Side-chain swaps in a minibinder against a bacterial C_GCAxxG_C_C family protein

An arginine on a loop stands out in the binding site of this bacterial C_GCAxxG_C_C family protein, a site built mostly of helices rich in glycine and alanine. Every structure and outcome described here is computed, and none has been measured.

The target sequence is: MKVGSKEVFKAGSALAGGVARMGETCGALTGAIMGVCSLVGREKLEDREQYGKAMEEAQKVYNLFREEIGQTLCEKIHQTRYGKVYHLANPEEREAFHRDGGHSRTGCPEVCGVAARIAGEVILDLPKKAPKKKPGKTSARKPKRKTKTRR

The starting binder, 89 residues long, is: SLRELAEQAVAAGLLLVGQAMAGNVDLEIADQFVDVMGRLYTESDEDREAVRALERLLHAPPDQLRRALREFVRAYRREERASRRRRAQ

Folding the sequences together gives this model.
């Protein structure tokens, strides 16, 4: 059975505000990586080949996000865009962030839009066929299942 | 409130896109997310187009998922260009 999207949605709840509003890695970036990994993530701990492939795709998302946004931590993104750091766990600073436009169309939602587009581009570039088997190290199982989901 | 939900909803939309491509999106959550995005993305025709493309992606049948994803990416690219033009004035 597949894990339903409600369970994944619940698991991601606290990525906002740079991991629980702590100013760390941007939730748009972590959300985009999770989105890509919903397709390419390993399904078993011993699947080292699929883990490596998922990591490669996640790194593409990370690198493109960093190139386009310039920063990956929420507090650095705020510093770049608004000239100051907001400690979003503090309600007064969260309100100041909102007043300064942080939740407006051009604030965090814009950053999330860029991340969504990057995730979409990475997904579109995924192989449609089973990849070539890697030399000698793992029992790779994932490519056959992926080639069958397009019926 | 709406502002906090908006930030969380956009991040959640990224999860939903991946889940749609994996074939197990929850349509109730998807519809709630599209509604929130429609309230935020209201400054231009490109904003409205981006939300429509998102809705089509989250509801696409399996044989249309890749096309819907291409349309989603293109719509967001157009929105990004339009937004840059407005800021440059």
């Amino acid at each position: 059975m597949k894990v339903g999207s409600k369970e994944v949605f619940k698991a991601g709840s606290a990525l906002a505000g740079g991991v629980a509003r702590m100013g760390e890695t941007c939730g748009a970036l972590t959300g985009a990586i999770m989105g890509v990994c919903s397709l390419v993530g390993r399904e078993k701990l011993e699947d080292r080949e699929q883990y490596g492939k998922a990591m490669e795709e996640a790194q593409k998302v990370y690198n493109l996000f960093r190139e386009e946004i310039g920063q990956t931590l929420c507090e650095k993104i705020h510093q770049t865009r608004y000239g100051k750091v907001y400690h979003l766990a503090n309600p007064e600073e969260r309100e100041a962030f909102h007043r300064d436009g942080g939740h407006s169309r051009t604030g965090c939602p814009e950053v999330c839009g860029v991340a969504a587009r990057i995730a979409g581009e990475v997904i579109l570039d995924l192989p449609k066929k089973a990849p070539k088997k890697k030399p000698g190290k793992t029992s790779a199982r994932k490519p056959k299942r992926k080639t069958k989901t397009r019926r | 409130s709406l502002r906090e939900l908006a930030e969380q909803a956009v991040a959640a939309g990224l999860l939903l896109v991946g889940q749609a491509m994996a074939g197990n999106v929850d349509l109730e959550i998807a519809d709630q997310f599209v509604d929130v995005m429609g309230r935020l993305y209201t400054e231009s025709d490109e904003d409205r187009e981006a939300v429509r493309a998102l809705e089509r992606l989250l509801h696409a049948p399996p044989d249309q998922l890749r096309r819907a994803l291409r349309e989603f990416v293109r719509a967001y690219r157009r929105e990004e260009r339009a937004s840059r033009r407005r800021r440059a004035q």

The binder's first and fourth helices lie against the target's helices, while its Asp47 and Glu79 pair with that arginine, target Arg105. Each mutant is made from the incumbent, the best design so far, and compared with it. Swaps always refer to binder residues.

What happens when V25H, in a loop, accompanies L69S, in the fourth helix? The mutant is a poorer predicted binder. Val25 only grazes target Ser5, whereas His25 makes a backbone hydrogen bond to target Lys2. Leu69 rests on target Gly120, Ile123 and Leu124, but serine keeps only Leu124. Lost hydrophobic packing is a likely cause, though the two swaps are not separated.

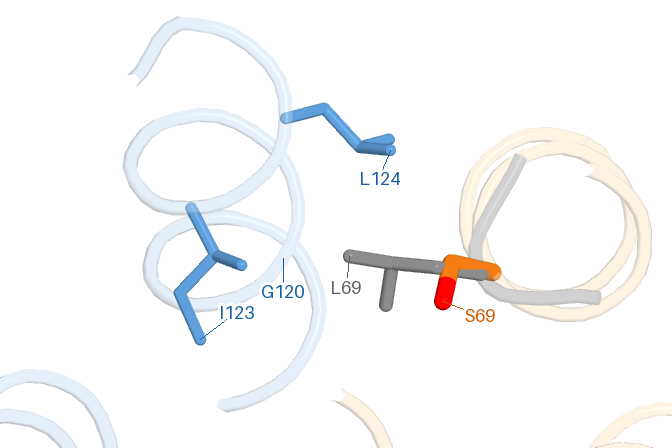
L69S is shown with the old side chain in gray, the new in orange, and target Gly120, Ile123 and Leu124 in blue. In every panel, a dashed line is a polar contact in that particular model; the text follows the consensus of the predictions, so the two can differ.

How does L16A, in the first helix, fare? The modelled interaction is essentially unchanged. Leucine merely brushes target Ser5 and alanine makes no lasting contact, so there seems little to lose here. The starting design remains the incumbent.

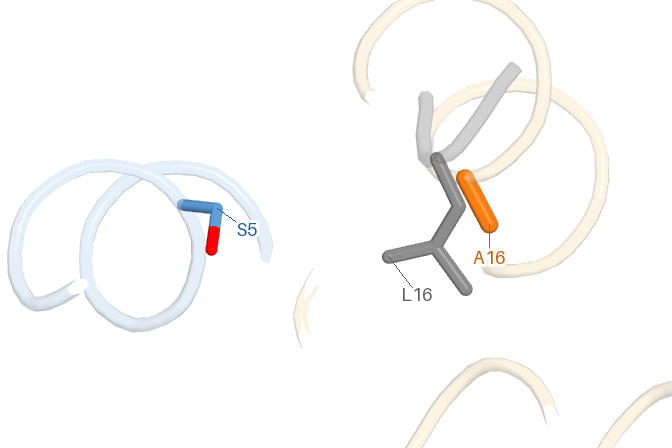
L16A is shown beside target Ser5.

What comes of E4Y in the first helix with F72K in the fourth? This mutant is far inferior by the score, and it cannot be placed reliably on the target. Glu4 has no regular partner, while Phe72 lies against target Ala116. Putting a charge on that nonpolar spot may be costly, but the tyrosine could also contribute.

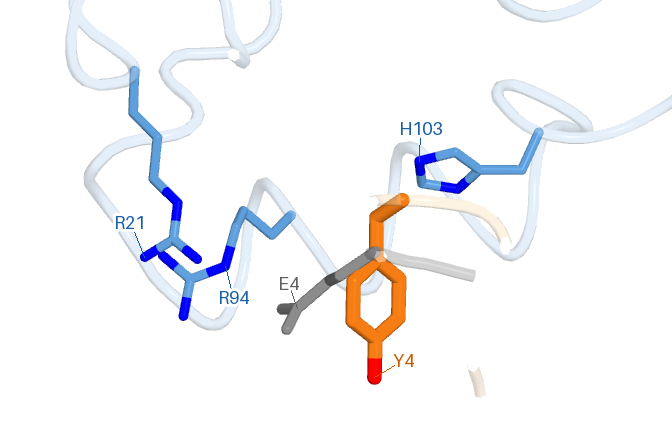
E4Y is shown with target Arg21, Arg94 and His103.

Does I29E, in the second helix, matter? Predicted binding stays about level, and the swap is not kept. Like isoleucine, glutamate lies against target Lys6 and Phe9, and it adds a hydrogen bond to target Ser5. That bond may offset the loss of hydrophobic character.

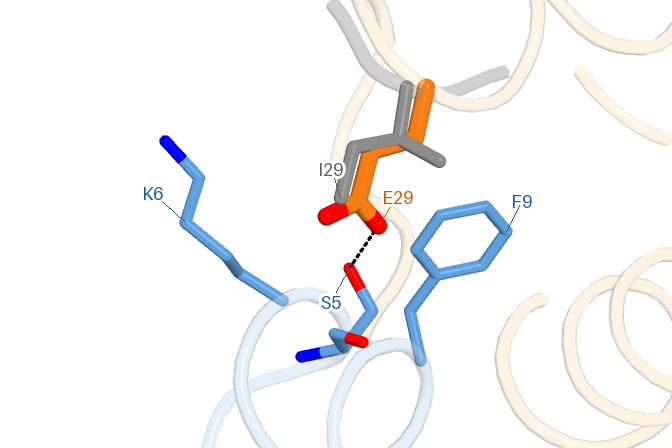
I29E appears with target Ser5, Lys6 and Phe9.

What does a larger side chain do in L69W? The modelled interaction gets much weaker. Leucine's fit against target Gly120, Ile123 and Leu124 gives way to an uncertain binding arrangement. The indole ring is probably too bulky for the space between the helices.

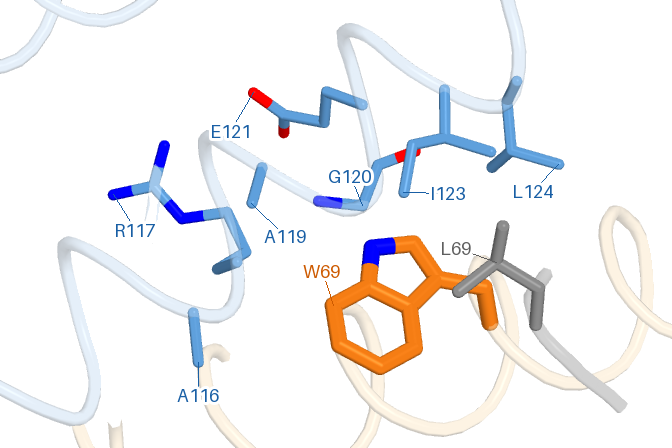
L69W is overlaid on the incumbent's pose, near target Gly120, Ile123 and Leu124.

And what if L69G removes that side chain? The result is a far poorer predicted binder, again without a dependable placement. Glycine cannot cover the patch that leucine covers, and it tends to loosen helices. Position 69 appears to need a medium-sized hydrophobic residue.

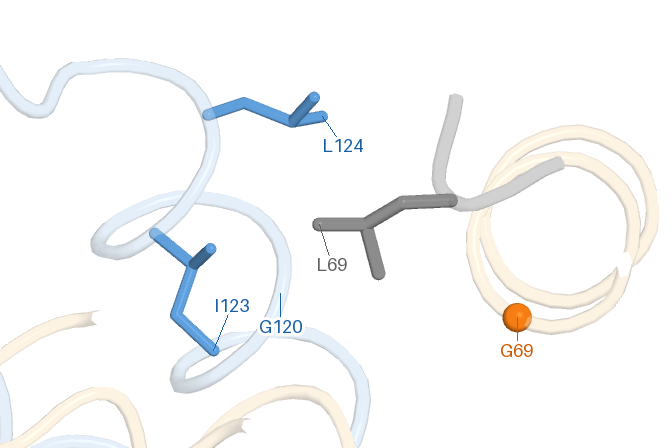
L69G is overlaid on the incumbent's pose, with target Gly120, Ile123 and Leu124.

How does L14M, in the first helix, compare? It roughly ties with the incumbent, which stays. Methionine retains leucine's contacts with target Gly31, Ala32, Ala115 and Ala116, giving up Ala28. These similarly sized nonpolar residues seem interchangeable here.

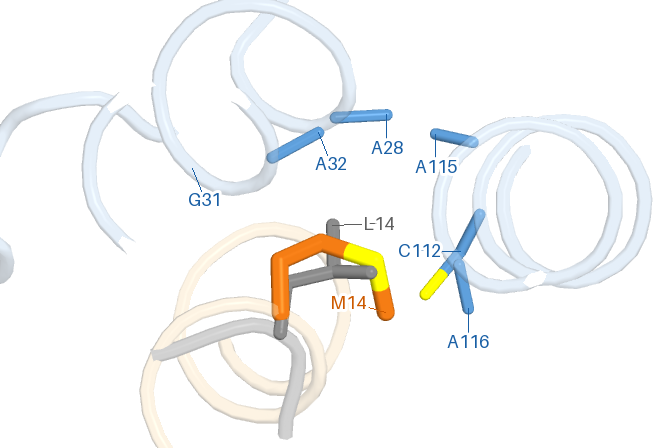
L14M is shown among target Ala28, Gly31, Ala32, Cys112, Ala115 and Ala116.

What follows from two prolines in the first helix, R3P and A11P? The mutant is a better predicted binder and becomes the incumbent. Pro3 stays against target His98 and His103, without arginine's salt bridge to target Glu95. Ala11 only skims target Gly27, Gly31 and Cys112, whereas Pro11 settles against the target's Leu15. Proline often suits the start of a helix and strains its middle, so added packing may outweigh a backbone cost. Neither swap can be credited alone.

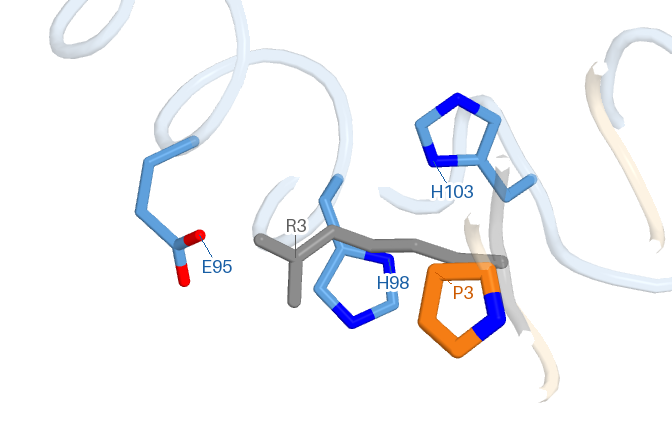
R3P appears with target Glu95, His98 and His103.

What is the effect of E79A, in the fourth helix? The modelled interaction gets stronger, and the swap is carried forward. Glu79 forms a salt bridge with target Arg105 but also sits near the negative target Glu110. Alanine instead hydrogen-bonds to Arg105 through its backbone, and binder Glu80 gains contact with target Val114. Relief of charge repulsion plausibly outweighs the lost bridge.

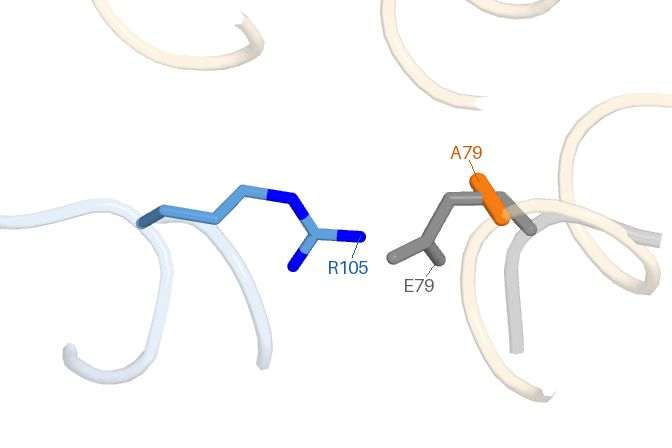
E79A is shown beside target Arg105.

How does removing another negative charge, with D47Q in the third helix, turn out? By the score, it is far inferior. Asp47 lies against target Arg105 and forms a salt bridge with it, while glutamine finds no steady partner. Binder Tyr41 also loses its contact with Arg105 and its hydrogen bond to the backbone of target Pro109. A new bridge from binder Glu43 to Arg105 apparently cannot compensate.

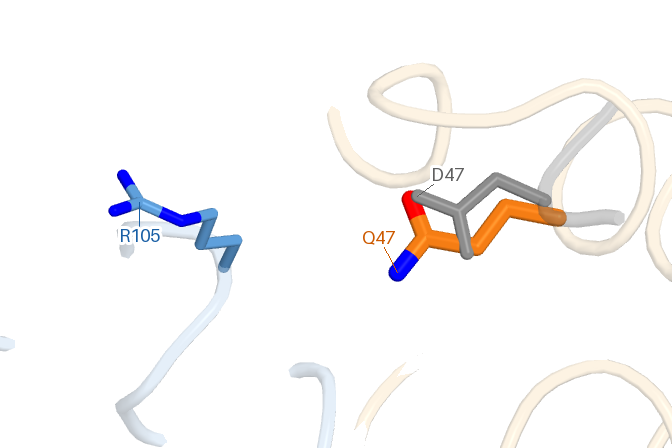
D47Q is shown beside target Arg105.

What about L69R and E80K together in the fourth helix? They give a much poorer predicted binder with no trustworthy placement. Arginine brings charge to leucine's hydrophobic patch. Lysine replaces a glutamate that, although near target Glu68, touches target Val114 and forms a salt bridge with target Arg117. Either swap could be responsible.

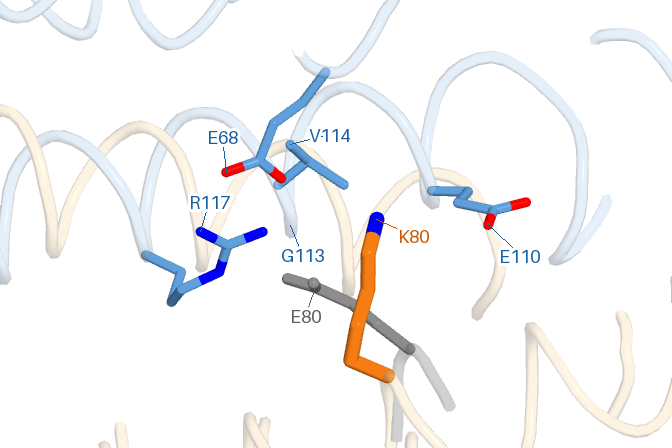
E80K is overlaid on the incumbent's pose, near target Glu68, Val114 and Arg117.

Where does the nonpolar swap D47V stand? The modelled interaction becomes far weaker. Valine loses aspartate's hold on target Arg105, and other contacts slip, including binder Pro3 against target His103. Since neither glutamine nor valine substitutes, the negative charge probably matters at this position.

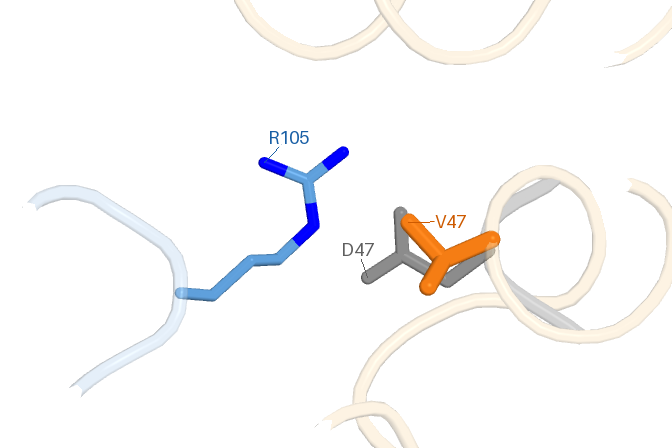
D47V appears with target Arg105.

What do R77Y and A79R do in the fourth helix? The pair is inferior by the score. Tyr77 still touches target Arg117 and avoids arginine's repulsion there, but forfeits the salt bridge to target Glu121. Arg79 hydrogen-bonds to the backbone of target Arg105 while bringing like charges together. The lost bridge, the new repulsion or both may explain the decline.

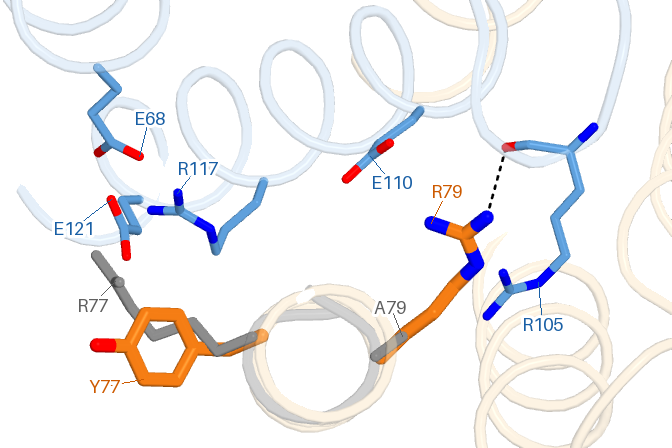
R77Y and A79R are shown with target Glu68, Arg105, Glu110, Arg117 and Glu121.

How do L15F in the first helix and S83L in the fourth perform? Predicted binding hardly moves, and neither is kept. Phe15 adds target Phe9, Gly12 and Gly31 to leucine's partners, Val8 and Met34. Leu83 presses on target Arg105, Thr106 and Glu110, which serine scarcely reaches, while binder Ala79 loses its hydrogen bond to Arg105. Broader contact need not improve a prediction.

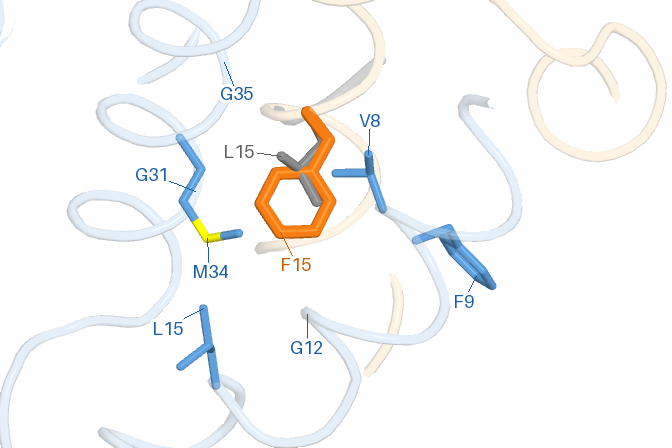
L15F is shown with target residues including Val8, Phe9, Gly12, Gly31 and Met34.

Do V10I and L15M, both in the first helix, change matters? The mutant is about equal by the score, so the incumbent stays. Ile10 keeps valine's contacts with target Ala28 and Cys112 and trades Gly27 for Cys108. Met15 holds target Val8 and Met34 and adds Gly31. Both positions seem tolerant of similar nonpolar residues.

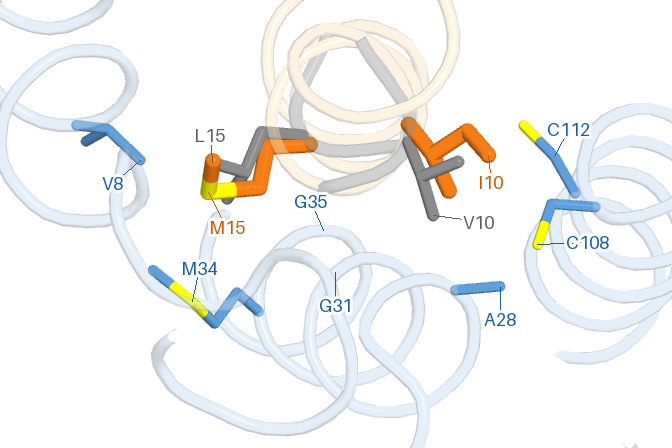
V10I and L15M appear with target Val8, Ala28, Gly31, Met34, Cys108 and Cys112.

What does D26S do in the loop after the first helix? The modelled interaction is much the same, and the swap is set aside. Serine loses aspartate's contact with target Lys6 but preserves the hydrogen bond to target Ser5. That bond uses the binder's backbone, which may explain the tolerance.

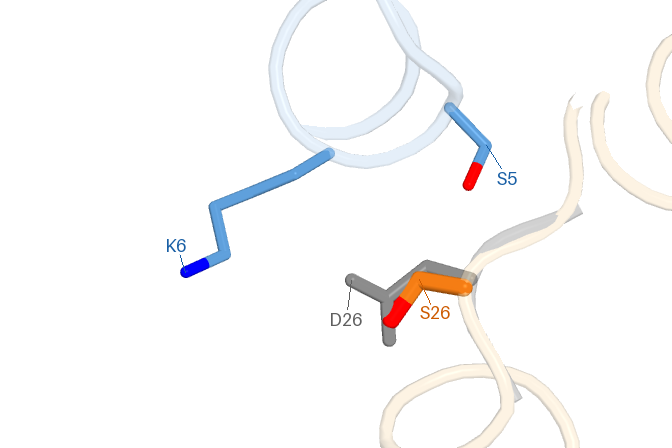
D26S is shown with target Ser5 and Lys6.

What results from shortening a first-helix side chain with L14A? The mutant is superior by the score and becomes the incumbent. Alanine keeps target Ala32 and Ala116, releasing Ala28, Gly31, Cys112 and Ala115. Binder Pro11, Ala22 and Phe33 gain contact with target Gly27, Ser38 and Cys112 respectively, although binder Val10 and Ala12 lose target Cys112 and Phe9. A smaller side chain may let the surrounding surfaces settle together better than leucine or methionine does.

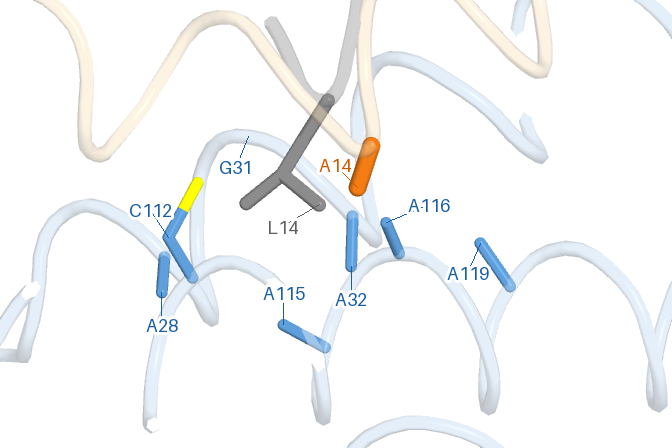
L14A is shown among target Ala28, Gly31, Ala32, Cys112, Ala115 and Ala116.

The best design overall carries R3P, A11P, L14A and E79A, and is a far better predicted binder than the start, with a confidently modelled interface.

Its sequence is: SLPELAEQAVPAGALLVGQAMAGNVDLEIADQFVDVMGRLYTESDEDREAVRALERLLHAPPDQLRRALREFVRAYRRAERASRRRRAQ

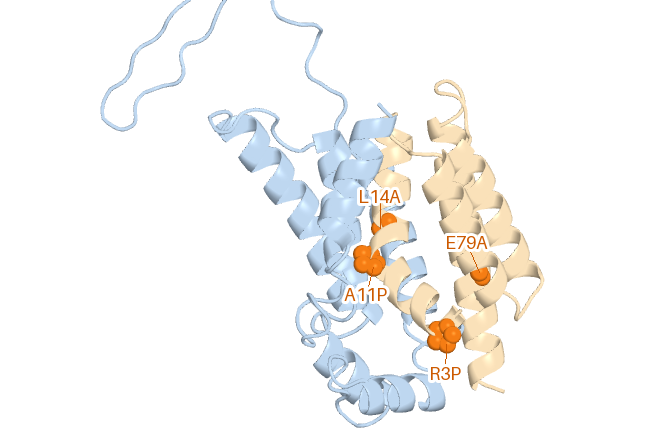
The final complex is shown with the target in pale blue, the binder in pale orange, and side chains that differ from the start as orange spheres.

Against this target, the predictions most clearly favor aspartate at binder position 47, paired with target Arg105, and leucine at 69, covering target Gly120, Ile123 and Leu124. They also favor alanine at 14, facing small target residues, and at 79, where either charge meets a like-charged neighbor. Prolines at 3 and 11 are favored as a pair.

Binder Phe72 and the salt bridges from binder Arg77 and Glu80 to target Glu121 and Arg117 look worth keeping, although that evidence comes only from double swaps. Binder positions 10 and 15 accept the nonpolar alternatives tried, and 16, 26, 29 and 83 show some latitude. The predictions argue against neutralizing Asp47, against a tiny or very bulky residue at 69 and, less certainly, against polar or charged side chains on the hydrophobic face of the fourth helix.